# A nanobody against a cyclophilin-like protein from Actinomycetes

## The starting design and its pose

The target was a cyclophilin-like domain-containing protein from Actinomycetes, possibly just one domain of it, and the binder was a nanobody of 114 residues.

Target sequence: MAPTEHGRTTRIRVRAEGVVLLGRLDDNPAARALVEQLPVTLTFRHFNAAELISPLHRPLPMAGMPAGADPSPQDIGYYAPSRDLVFYYGDVGFWNGIAILGSFESDLAALAHHDGDVTATVELMQ

Starting nanobody sequence: DVQLQESGGGLVQAGGSLRLSCAASGSVSSFQAMGWWRQAPGKEREFVARILKNGATDLADSVKGRFTISIDSAENTLALQMNRLKPEDTAVYYCFADGNGVYWGQGTQVTVSS

Residues are numbered sequentially along each chain, without an antibody numbering scheme. All structures and outcomes were computed, with each verdict resting on a predicted interface score rather than a measured affinity.

The starting nanobody used all three CDR loops and part of its framework. CDR1 lay against the target's Phe94 and Trp95. CDR2 covered the target's Phe47 and Asn48 and formed salt bridges with its Arg45 and Asp84. CDR3 reached the target's Tyr79, Pro81 and Asn96, while the framework met the stretch from Pro81 to Arg83. Each variant carried one mutation and was compared with the best design so far.

## The CDR loops around the target's Trp95 and Asn48

G99E, in CDR3, was predicted to destabilize the complex. The backbone of the binder's Gly99 had hydrogen-bonded to the target's Asn96, and the glutamate variant could not be docked with confidence. Glycine allows backbone angles that other residues disfavor, so the loop may have needed that freedom to make the bond.

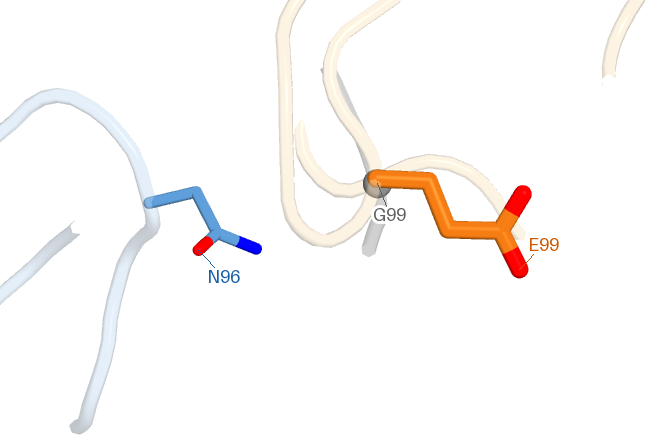
G99E laid onto the earlier design's pose near the target's Asn96, with the old side chain in gray, the new one in orange and target residues in blue. Here and below, any dashes link polar atoms that lie close in one sampled model; the text goes by what most predictions agree on, which may be fewer bonds.

With Q32Y in CDR1, predicted affinity fell. The binder's Gln32 had hydrogen-bonded to the backbone of the target's Phe94 and rested against Trp95. No reliable pose emerged for the tyrosine, whose rigid ring probably could not place a polar group where the flexible amide had been.

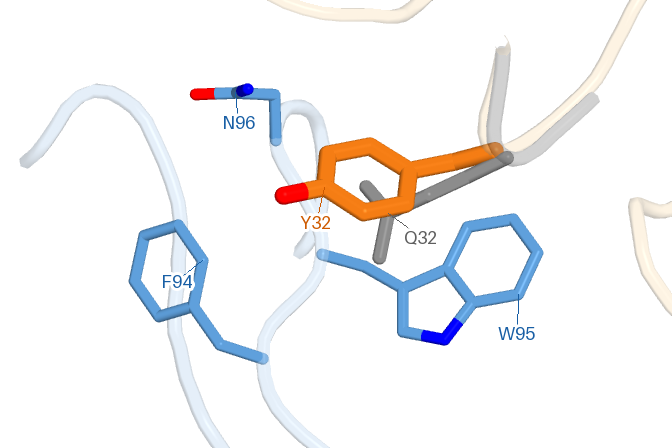
Q32Y superimposed on the earlier pose, with the target's Phe94, Trp95 and Asn96.

The CDR2 mutation N54Y was inferior by the score. The binder's Asn54 had formed a hydrogen bond with the target's Asn48, whereas the variant's placement was uncertain. Two small amides pair well at short range, and tyrosine may have been too long to substitute.

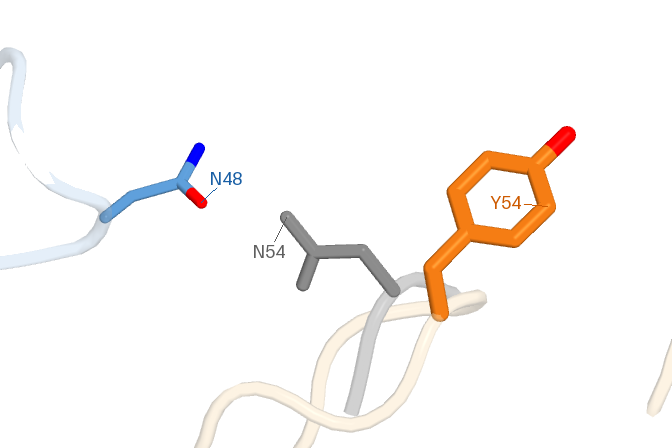
N54Y beside the target's Asn48.

D98P, in CDR3, was predicted to be harmful. The binder's Asp98 had hydrogen-bonded to the target's Tyr79 and lain against Asn96. Proline has no side-chain acceptor and constrains the backbone, and either could explain why the variant found no convincing pose.

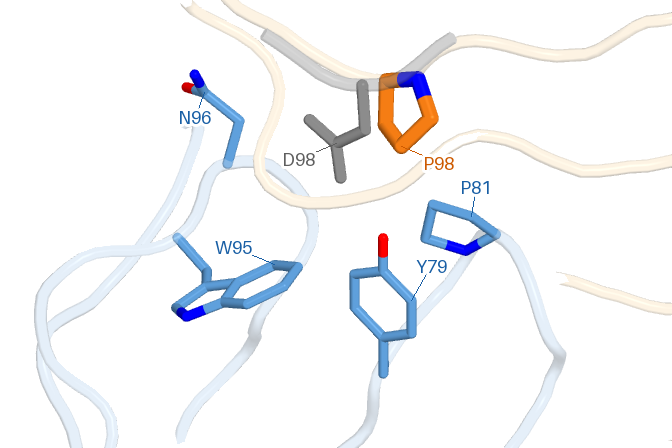
D98P placed on the earlier pose among the target's Tyr79, Pro81, Trp95 and Asn96.

A33M, in CDR1, improved the modelled interface. The binder's Ala33 had touched only the target's Trp95, while methionine reached both Trp95 and Tyr79. Its long, flexible, nonpolar side chain probably filled space beside these aromatic rings. The binder's Asp98 also gained a hydrogen bond to the target's Asn96, although packing was lost between the binder's Gln32, Trp37 and Arg50 and the target's Trp95, Arg83 and Ser82, respectively. A33M was carried forward.

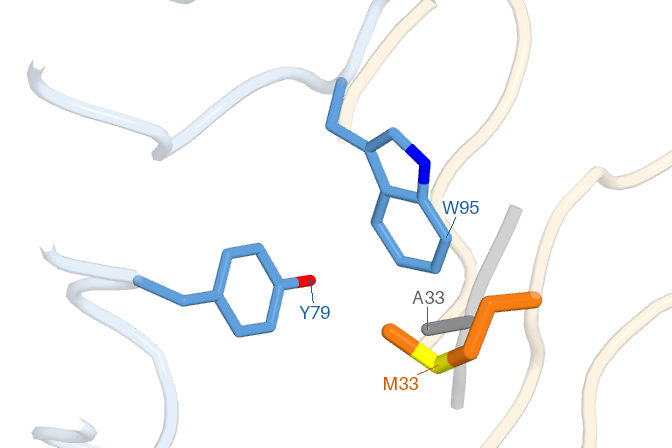
A33M with the target's Tyr79 and Trp95.

Predicted affinity fell sharply with G101F in CDR3. The binder's Gly101 had only grazed the target's Asn96, and the variant had no dependable pose. So faint a contact explains little, but the loop may have needed glycine's flexibility or lacked room for a ring.

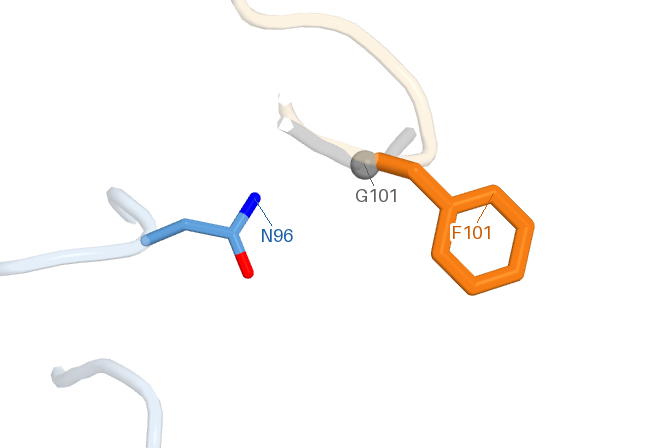
G101F overlaid on the earlier pose near the target's Asn96.

## CDR2 at the target's Arg45

D58S was predicted to destabilize the complex severely. The binder's Asp58 had formed a salt bridge with the target's Arg45 and packed against its Phe47, while sitting close to the like-charged Asp84. Serine left the pose unresolved, suggesting that the salt bridge was worth more than any relief from that repulsion.

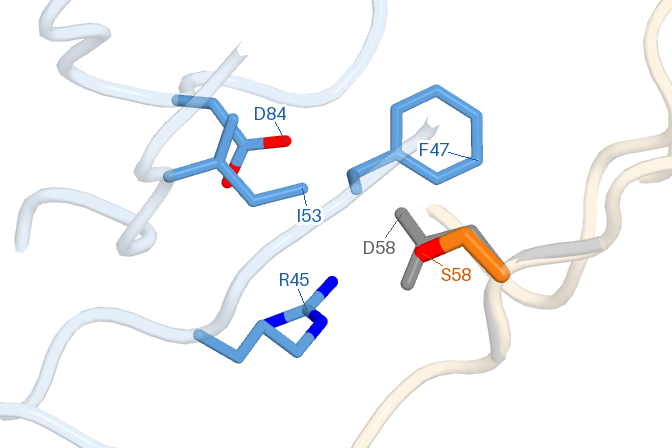
D58S laid onto the earlier pose, with the target's Arg45, Phe47, Ile53 and Asp84.

Reversing the charge with D58R was also far inferior by the score. Arginine could in principle have paired with the target's Asp84, but it would also have faced Arg45, and no trustworthy pose resulted. Both substitutions removed the carboxylate, which pointed to a need for negative charge here.

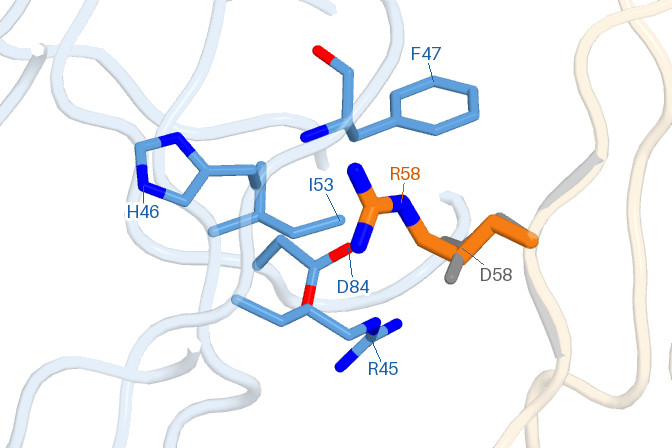
D58R superimposed on the earlier pose, with the target's Arg45, His46, Phe47, Ile53 and Asp84.

## CDR3 at the target's Pro81

The modelled interface deteriorated greatly with F96Y. The binder's Phe96 had packed against the target's Pro81, a common pairing of an aromatic ring with proline. Tyrosine added just a hydroxyl, yet the variant could not be placed confidently. The site may have had neither room nor a partner for a polar group.

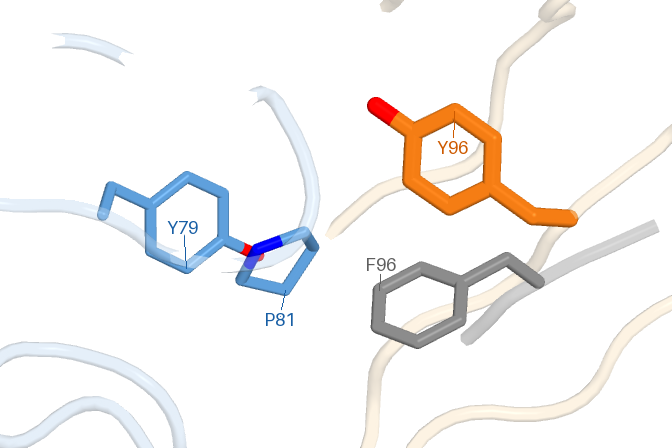
F96Y with the target's Tyr79 and Pro81.

## CDR1 beside the contact surface

F31L was predicted to be helpful. Neither phenylalanine nor leucine at this binder position kept a steady contact with the target, so direct contacts did not explain the gain.

Elsewhere, the binder's Gln32 regained its packing on the target's Trp95, and its Ala56 met the target's Asn48. The binder's Asp58 was no longer close to the target's Asp84, but its Arg50 came near the like-charged target Arg45. The binder's Phe47 lost contact with the target's Ser82, and its Asp98 lost the hydrogen bond to Asn96. Leucine may have let CDR1 settle differently and shifted the fit. F31L joined A33M in the best design so far.

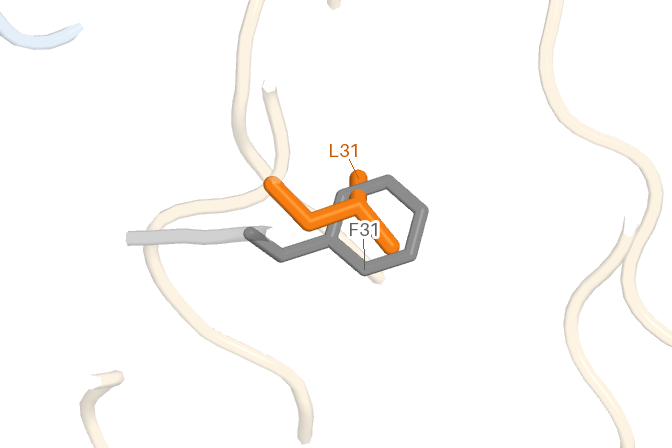
F31L, with no target residue close enough to be drawn.

## CDR2 and CDR3 between the target's Phe47 and Gly97

L52Q, in CDR2, was predicted to be very harmful. The binder's Leu52 had nestled against the target's Phe47, Asn48 and Trp95, and the glutamine variant settled into no clear pose. A polar amide was probably a poor replacement for a compact hydrocarbon between aromatic rings.

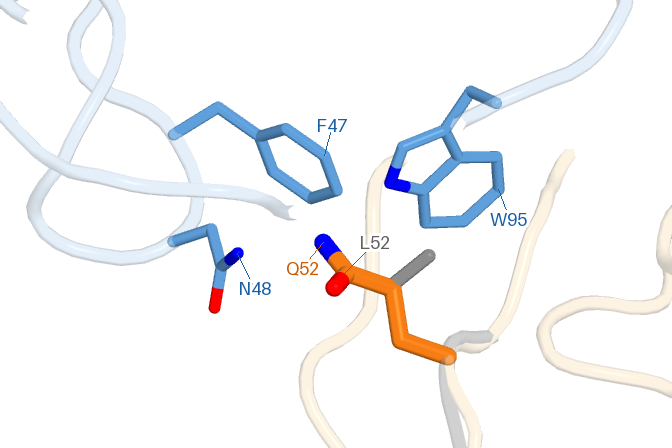
L52Q placed on the earlier pose, with the target's Phe47, Asn48 and Trp95.

With V102F in CDR3, predicted affinity rose sharply. By this stage the binder's Val102 made only a glancing contact with the target's Asn96. Phenylalanine packed against the target's Pro81, Asn96 and Gly97, and the binder's framework Phe47 returned to the target's Ser82. The broad ring appeared to span a surface that valine was too short to cover. V102F was kept alongside A33M and F31L.

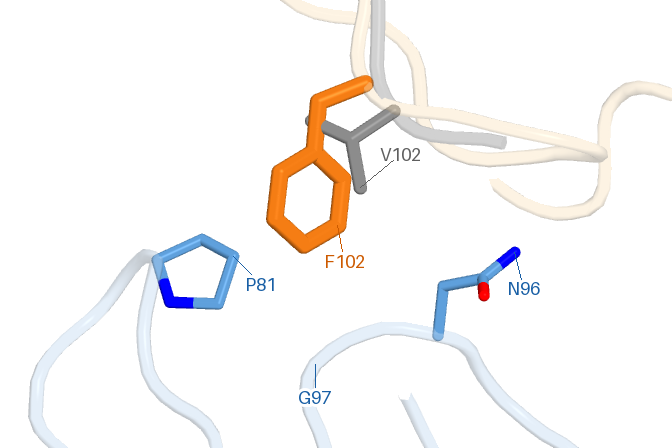
V102F with the target's Pro81, Asn96 and Gly97.

L52Y made the modelled interface deteriorate markedly. Tyrosine retained leucine's contacts with the target's Phe47 and Trp95 but not with Asn48. The binder's Arg50 also lost its packing on the target's Phe47, as did its Ala56 on Asn48. The larger ring may have pushed CDR2 out of position. Taken with L52Q, this suggested a site suited to leucine's shape and nonpolar character.

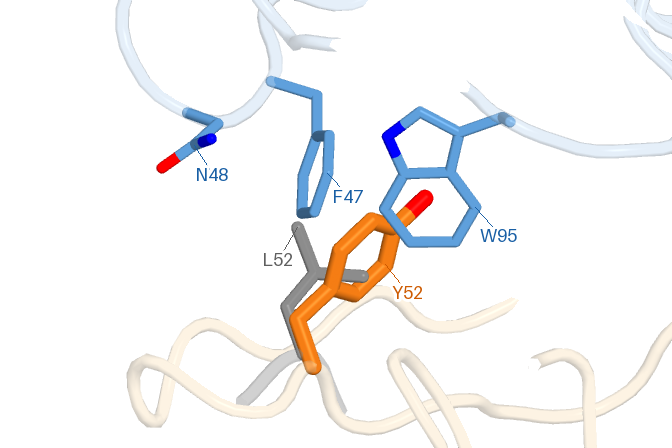
L52Y among the target's Phe47, Asn48 and Trp95.

R50I, in CDR2, was far inferior by the score. The binder's Arg50 had formed a salt bridge with the target's Asp84, hydrogen-bonded to Ser82 and packed against the target's Phe47. Isoleucine kept only that packing, and the binder's Asp98 lost contact with the target's Trp95. The lost polar bonds apparently outweighed the benefit of removing a positive charge near the target's Arg45.

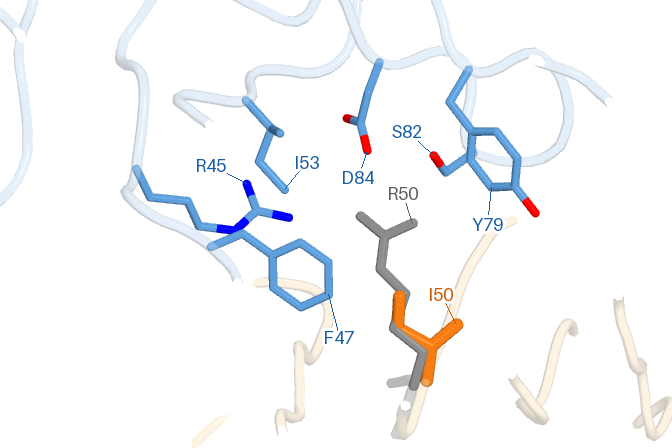
R50I with the target's Arg45, Phe47, Ile53, Tyr79, Ser82 and Asp84.

A56P, also in CDR2, was predicted to be harmless, leaving the score about the same. Proline packed on the target's Asn48 as alanine had, though the binder's Asn54 lost its hydrogen bond to that residue. This particular bond therefore seemed dispensable, at least with proline nearby. The best design so far retained Ala56.

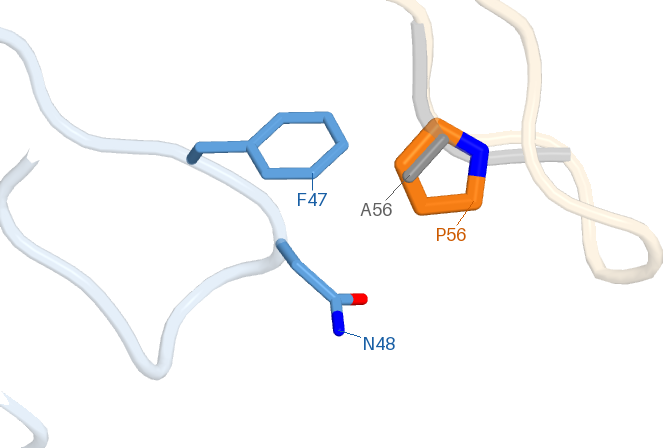
A56P beside the target's Phe47 and Asn48.

F96Q, in CDR3, was predicted to destabilize the complex strongly. It removed the binder's ring from against the target's Pro81, and the resulting pose was unreliable. Glutamine and tyrosine both brought a polar group to this position, consistent with a preference for a wholly nonpolar side chain.

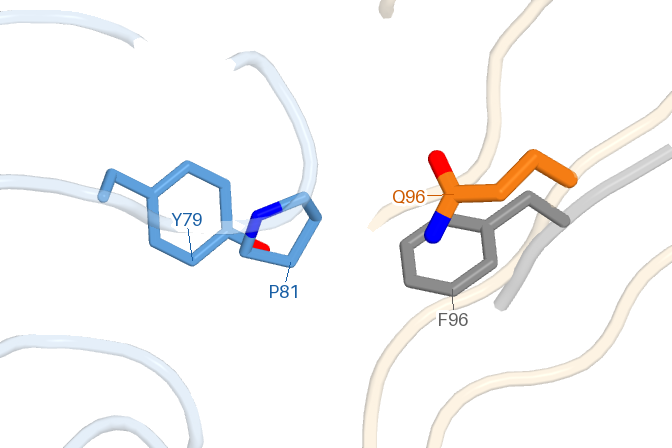
F96Q with the target's Tyr79 and Pro81.

## What the target wants from a binder

The best design overall combined F31L, A33M and V102F. It was far superior to the start by the score, and its interface was predicted with confidence.

Final nanobody sequence: DVQLQESGGGLVQAGGSLRLSCAASGSVSSLQMMGWWRQAPGKEREFVARILKNGATDLADSVKGRFTISIDSAENTLALQMNRLKPEDTAVYYCFADGNGFYWGQGTQVTVSS

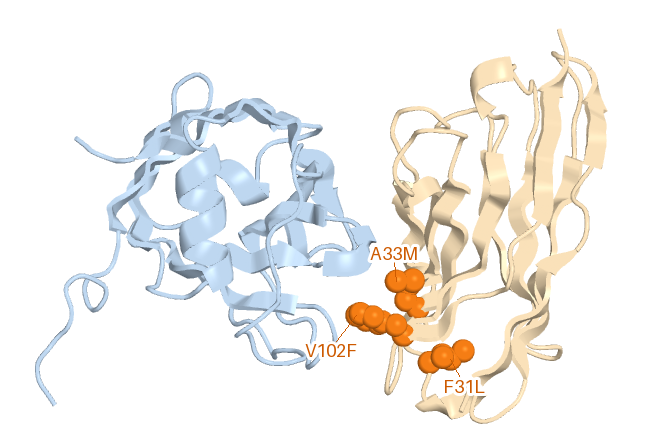
The whole final complex, with the target in pale blue, the binder in pale orange and the side chains that differ from the start as orange spheres.

The predictions favored well-fitted nonpolar side chains over the target's aromatic residues and Pro81. On the binder, these were methionine at 33 against Tyr79 and Trp95, leucine at 52 between the target's Phe47 and Trp95, and phenylalanines at 96 and 102 against Pro81, the latter also covering Asn96 and Gly97. Leucine was preferred to phenylalanine at 31, apparently indirectly.

They also favored complementary charges, with the binder's Arg50 opposite the target's Asp84 and its Asp58 opposite the target's Arg45. The binder's Gln32 and Asp98 supplied hydrogen bonds to the target's Phe94 backbone and Tyr79. In the framework, Trp37 and Phe47 lay along the target's short helix, and Glu44 paired with the target's Arg83, though none of these was tested by mutation.

The changes to avoid, by these predictions, were removing either CDR2 charge, putting glutamine or tyrosine at 52 or 96, placing tyrosine at 32 or 54 or proline at 98, and replacing Gly99 or Gly101 with larger residues. Added bulk was favored only at 33 and 102, where the new side chain reached more of the target's surface.